Scientist: The target is the bacterial enamine deaminase RidA: MYGNFIFLAGEDSKDPNTQRVQGSTVVEQAEHLFQNMKATLESLGSSLNNVIKYTVYLKDPRDRMNYQEARVNYLPQNPPSTLIMGVDLAEPEMLIEIDATAVIPERNK

The starting nanobody, numbered sequentially along its chain, is: QLQLVESGGGLVQAGGSMRLSCAASRNDGVSSMGWHRQAPGKQRELVAKIISGIAFYADSVKGRFTISRDNTKNTVYLQMNSLKVEDTAVYYCAAFDRDTEQLYWGQGTQVTVSS

The two are predicted to dock like this:
Amino acid sequence: MYGNFIFLAGEDSKDPNTQRVQGSTVVEQAEHLFQNMKATLESLGSSLNNVIKYTVYLKDPRDRMNYQEARVNYLPQNPPSTLIMGVDLAEPEMLIEIDATAVIPERNK
Amino acid sequence: QLQLVESGGGLVQAGGSMRLSCAASRNDGVSSMGWHRQAPGKQRELVAKIISGIAFYADSVKGRFTISRDNTKNTVYLQMNSLKVEDTAVYYCAAFDRDTEQLYWGQGTQVTVSS
């Protein structure tokens, strides 16, 4: 039995209050990004453990491994994903953006 | 195959200190090491990690715990000060291997903080 689906828009490292990109390296931005994603999912009755698919956009292909090193602590279940690299993002300072799909678990799930 | 062996856990009174150690079977390819913990009935959570010489801490332990790494001994340490009953958990060493792109875990060591 599936709960309701949550479709996250692109998550990034912006401070939710100031809207400034936080972090100067992909590791720092990924840490902030995953904390933002965690907070959003939890406010909707879900969690990072309930992410079932995600897409990662990296500006610089050289950041791939540093991104993965940050990710493994937050999404250790590693659901299906696609990694796209070598793209410009909405702000010049942004190194990473992630969209994700999660589920809202049933009470006894 | 990367193996991690924790040591240093046990029983301590609240307000006390304890140092955990974790030795890795090799150092090459291991770019970061850290500690997670799991209290009874809770999900495993990151406590501290050290990557490229930079330490990151959970808010709940910041200022009380210090992580350090000795690359010559392939060992990471967690100095835990001002321990609280809520720090009671199984503490797991974790290490990221860049060659396999995987996070590896130790078997865990129990830390019990009594009031």

Colleague: Every structure here, and every gain, loss or tie, is computed rather than measured.

Scientist: What does F96K/L103V do in the binder's CDR3?

Colleague: The predicted effect is strongly negative. F96 originally rests against the target's helical M65, Q68, E69 and V72, and L103 also touches V72. The variant has no reliable pose, perhaps because a charged lysine and a shorter valine cover this partly hydrophobic patch poorly.

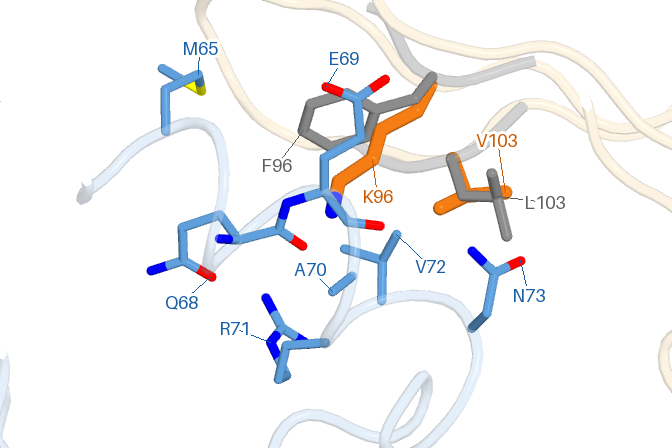
F96K/L103V overlaid on the earlier pose, with old side chains gray, new ones orange and target residues, including M65 and V72, blue. The close-ups each come from a single predicted structure, whose polar contacts are dashed; the text counts only contacts that most of the models share.

Scientist: And R98P/L103H, in the same loop?

Colleague: It is far inferior by the score. Binder R98 touches target M65, hydrogen-bonds to N66 and forms a salt bridge with E69. The new contacts are uncertain, but proline cannot supply those polar bonds, and histidine is a more polar partner for target V72.

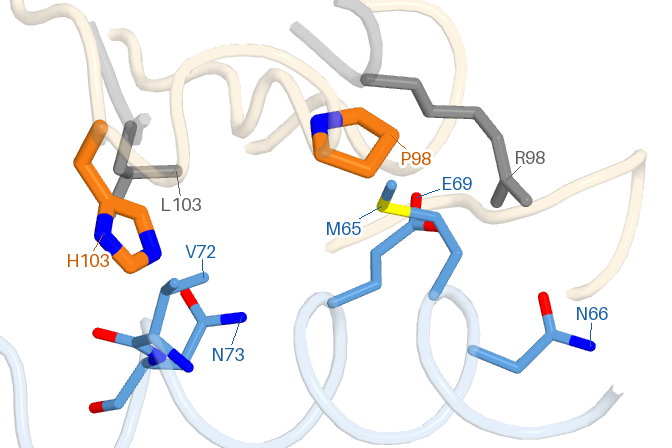
R98P/L103H overlaid on the earlier pose, near target N66, E69 and V72.

Scientist: What about S32G in CDR1, together with F96M?

Colleague: The predicted effect is negative, with no dependable pose. Glycine removes the hydroxyl that binder S32 offers target E69, while methionine stays hydrophobic but lacks F96's flat ring. Either loss could matter.

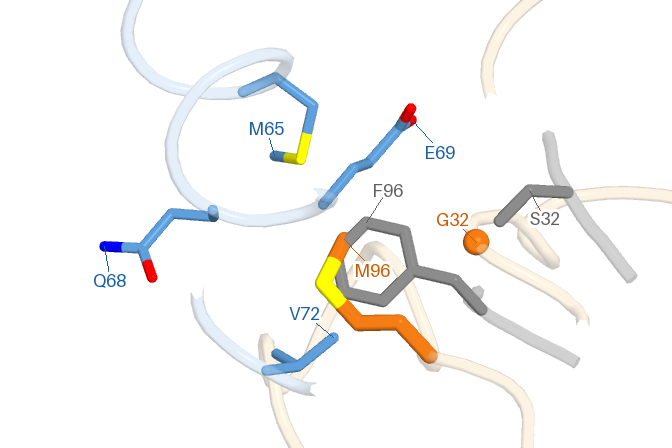
S32G/F96M beside target M65, E69 and V72.

Scientist: How does M33I/E101L fare?

Colleague: It is inferior by the score and cannot be placed confidently. Binder M33, in CDR1, has no consistent target contact, whereas E101, in CDR3, pairs with target R64 and touches M65. Leucine cannot form that salt bridge, a plausible cost.

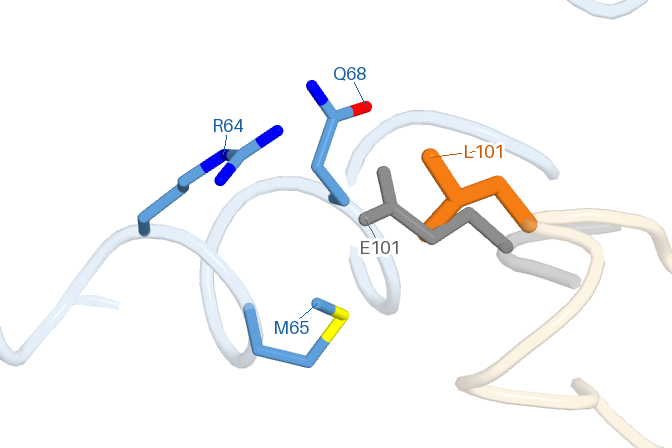
E101L beside target R64, M65 and Q68.

Scientist: What happens with F96W/L103V?

Colleague: The predicted effect is strongly negative. Tryptophan may crowd the target helix where F96 fits, or valine may fall short of target V72. Without a trustworthy pose, both remain guesses.

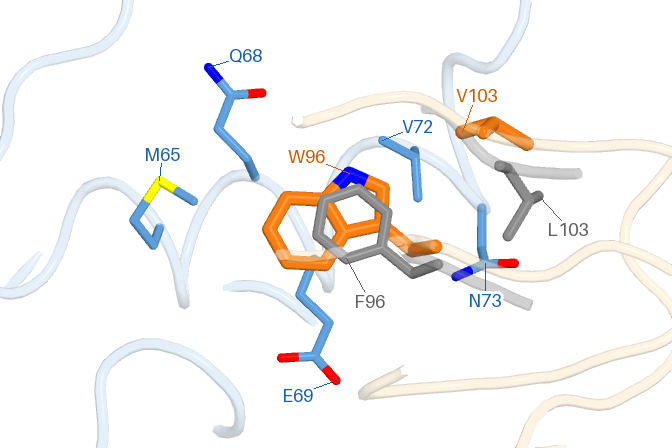
F96W/L103V beside target M65, E69 and V72.

Scientist: And S31N in CDR1, with L103K?

Colleague: By the score it is far inferior, and its placement is unresolved. Binder S31 hydrogen-bonds to target E69. Asparagine changes that donor's reach, while lysine brings a charge where leucine meets the target's nonpolar V72.

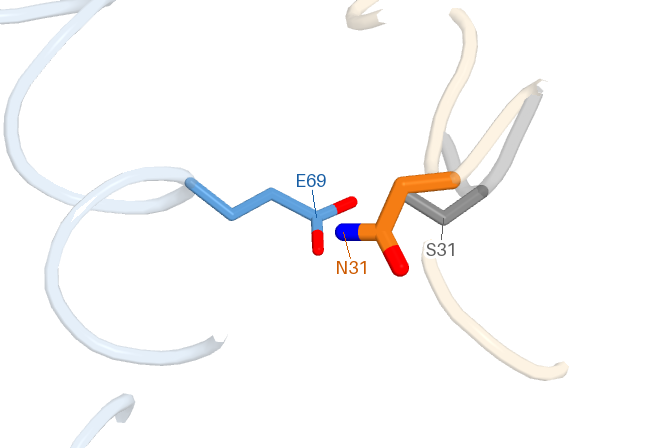
S31N overlaid on the earlier pose, near target E69.

Scientist: What does S31D/L103V give?

Colleague: A large negative predicted effect, with no clear pose. Aspartate may repel target E69, which serine bonds to. But every variant containing L103V has fared badly, so the aspartate cannot be singled out.

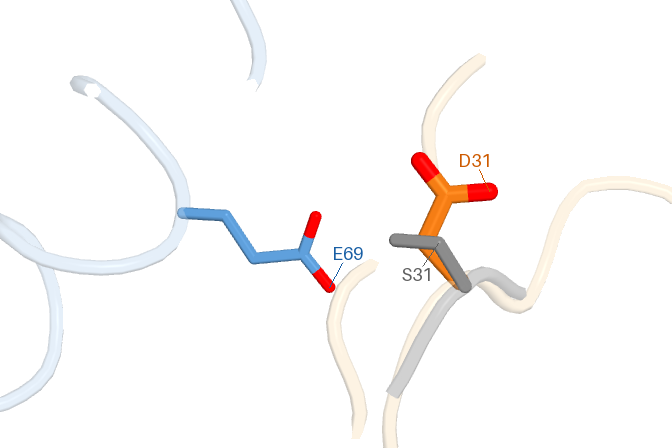
S31D overlaid on the earlier pose, near target E69.

Scientist: How about S32P/E101L?

Colleague: That variant is inferior by the score. Binder S32 bonds to target E69 through both backbone and side chain, and proline can donate neither bond. Leucine again removes the charge facing target R64. The new arrangement is uncertain, as is each swap's share.

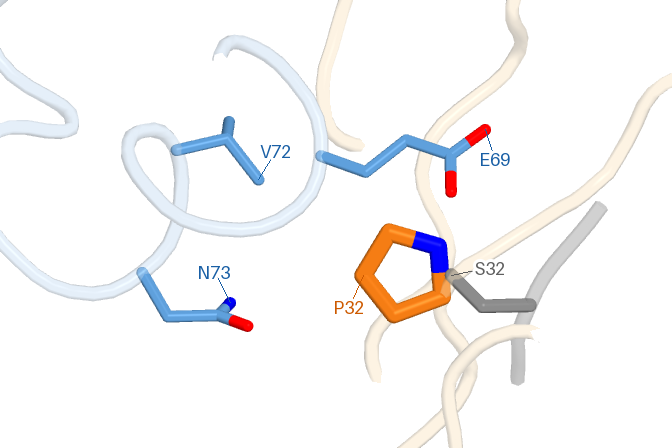
S32P beside target E69, V72 and N73.

Scientist: And G29N/A55P, in CDR1 and CDR2?

Colleague: The predicted effect is about neutral. Neither binder position contacts the target consistently, before or after, which may explain the tolerance. The starting design remains the incumbent.

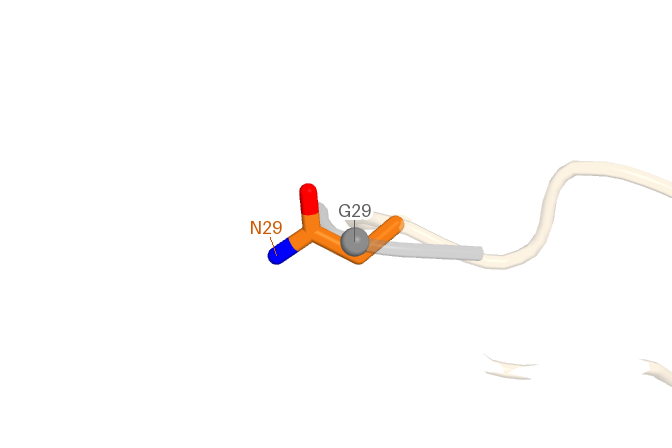
G29N, with no target residue near enough to draw.

Scientist: What comes of R98Y/E101R?

Colleague: It is far inferior by the score, with no settled pose. The incumbent's salt bridges to target E69 and R64 both depend on these side chains. Tyrosine removes one charge and arginine reverses the other, possibly repelling R64.

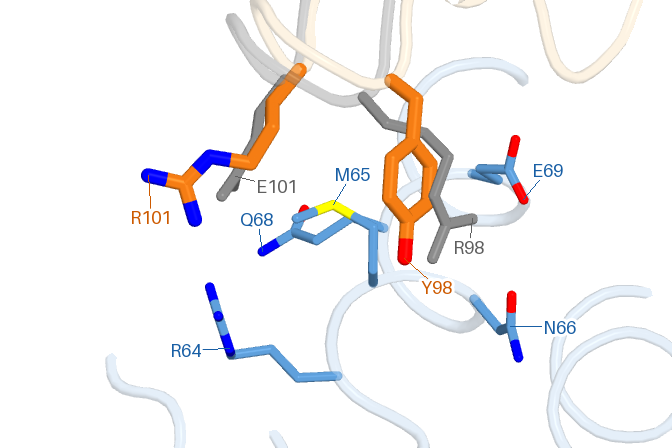
R98Y/E101R beside target R64, M65 and E69.

Scientist: What about I51H in CDR2, with R98L?

Colleague: The predicted effect is positive, and this becomes the incumbent. Where isoleucine touches only target E69, histidine also reaches V27 and hydrogen-bonds to N66. Binder L98 keeps contact with target M65 but gives up the bonds to N66 and E69. Elsewhere, binder K49 gains a salt bridge to E69, while S31's bond and S32's backbone bond to it disappear. Histidine's ability to both pack and bond may help offset the losses.

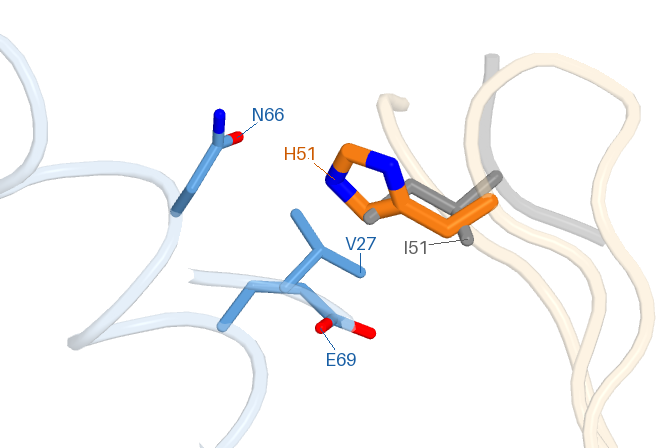
I51H beside target V27, N66 and E69.

Scientist: From there, what does E101Q/L103Y do?

Colleague: Its predicted effect is strongly negative. Glutamine lacks the charge that pairs with target R64, and tyrosine may be too bulky where binder L103 now meets target V72 and N73. No reliable pose emerges to check either idea.

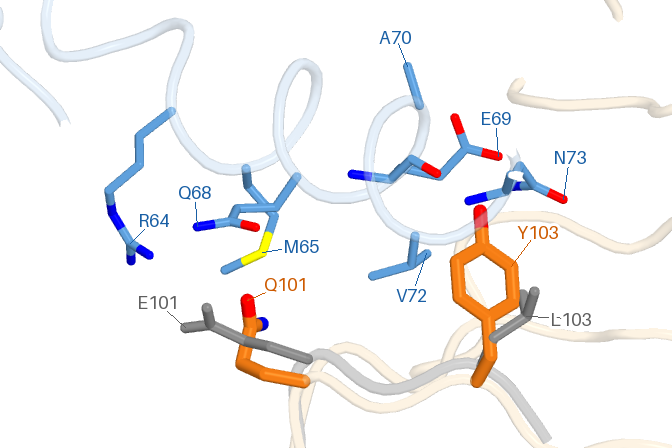
E101Q/L103Y overlaid on the earlier pose, near target R64, V72 and N73.

Scientist: And H51I/F56L, both in CDR2?

Colleague: Far inferior by the score, with uncertain placement. Isoleucine cannot keep the hydrogen bond to target N66, and leucine probably covers less of target V27, E28 and E31 than F56's ring does.

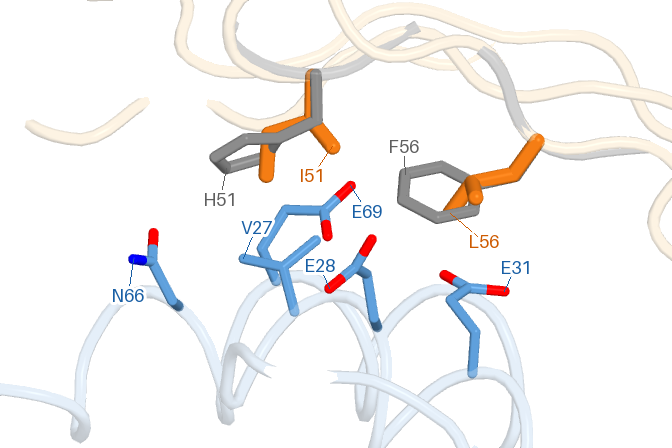
H51I/F56L overlaid on the earlier pose, near target V27, E31 and N66.

Scientist: How does H51N/E101S compare?

Colleague: The predicted effect is large and negative. Binder N51 keeps none of histidine's steady contacts with target V27, N66 and E69, suggesting that polarity alone is insufficient there. Binder S101 still touches target M65 but loses the salt bridge to R64.

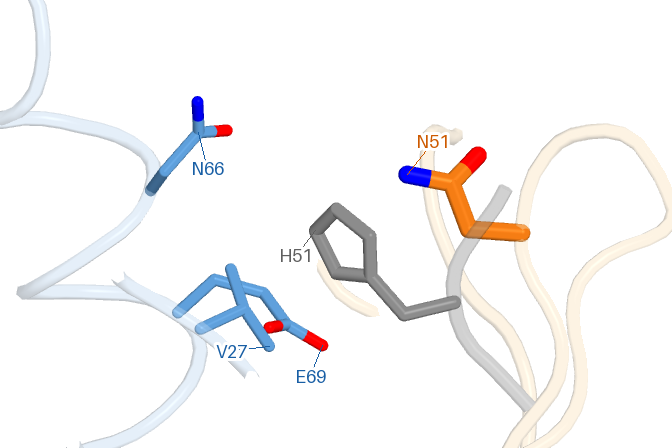
H51N with target V27, N66 and E69.

Scientist: What about H51I/A55P?

Colleague: It is far inferior by the score and lacks a dependable pose. Since A55P is tolerated alongside G29N, suspicion falls on losing histidine's contacts with target V27 and N66. Isoleucine may serve less well here than at the start because binder R98 is also gone.

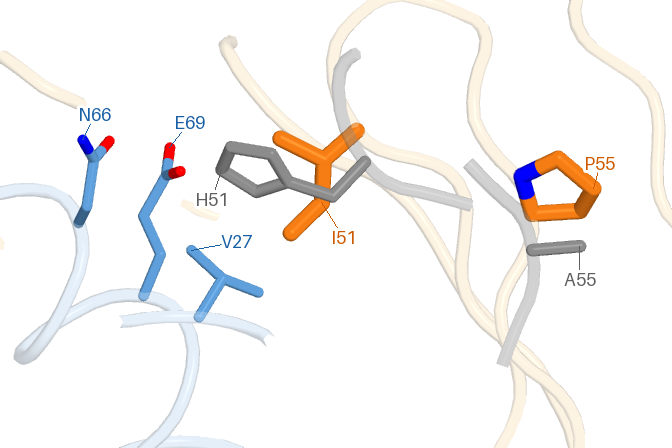
H51I/A55P with target V27, N66 and E69.

Scientist: And K49T/E101I?

Colleague: The predicted effect is strongly negative. Binder K49, in CDR2, bridges target E31 and E69, while binder E101 pairs with target R64. The new pose is unclear, but neither uncharged replacement can maintain those salt bridges.

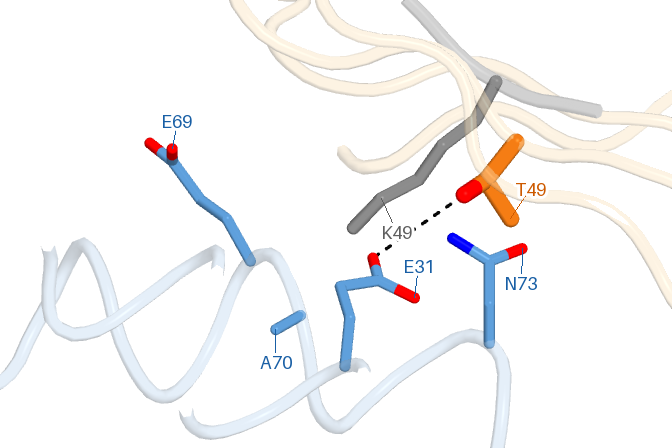
K49T beside target E31, E69 and N73.

Scientist: What does S32P/L98R do?

Colleague: It is far superior by the score and becomes the incumbent. Binder P32 gives up serine's hydrogen bond but nestles against target V72 as well as E69. Restored R98 keeps touching target M65 and regains its salt bridge to E69. Binder K49 leaves E69, bonds to target A70's backbone and touches N73, while binder R44 gains a backbone hydrogen bond to target N49. Proline's earlier setback may therefore reflect its partner E101L or the absence of H51, though neither swap here is isolated.

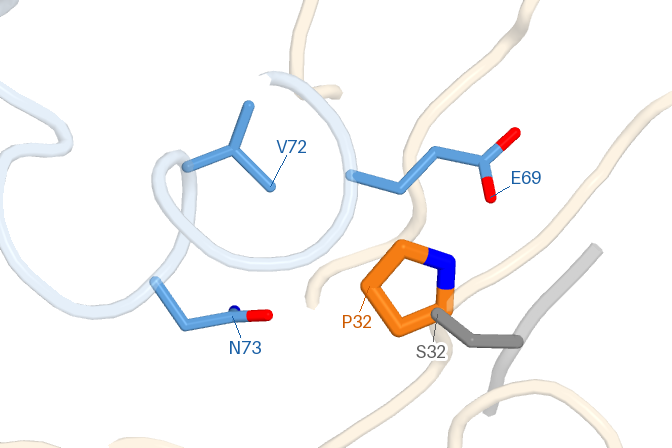
S32P beside target E69, V72 and N73.

Scientist: Which design is best overall?

Colleague: This one, which differs from the start by S32P/I51H, is far superior to it by the score and has a confidently predicted interface: QLQLVESGGGLVQAGGSMRLSCAASRNDGVSPMGWHRQAPGKQRELVAKIHSGIAFYADSVKGRFTISRDNTKNTVYLQMNSLKVEDTAVYYCAAFDRDTEQLYWGQGTQVTVSS

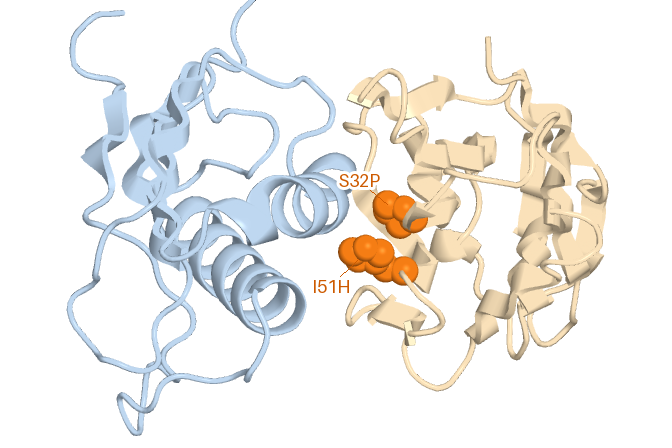
The final complex, with the target pale blue, the binder pale orange and the S32P/I51H side chains as orange spheres.

Scientist: So what does this target want from a binder?

Colleague: The predictions favor hydrophobic cover of its helical surface, flanked by matching charges. Binder F96 spans target M65 and V72, with compact P32 and aliphatic L103 also meeting V72. Positive R98 and K49 face target E69 and E31, and negative E101 faces target R64. Binder H51 offers a polar ring that touches target V27 and A70 and now hydrogen-bonds to E69, while aromatic F56 lies against target E31. From the framework, H36 bonds to target N73, and Q43 and R44 to the target loop at N49.

The predictions disfavor removing or reversing the charge at binder position 101, replacing F96 or L103, and giving up H51 or K49. Because all the swaps come in pairs, those individual preferences remain inferences.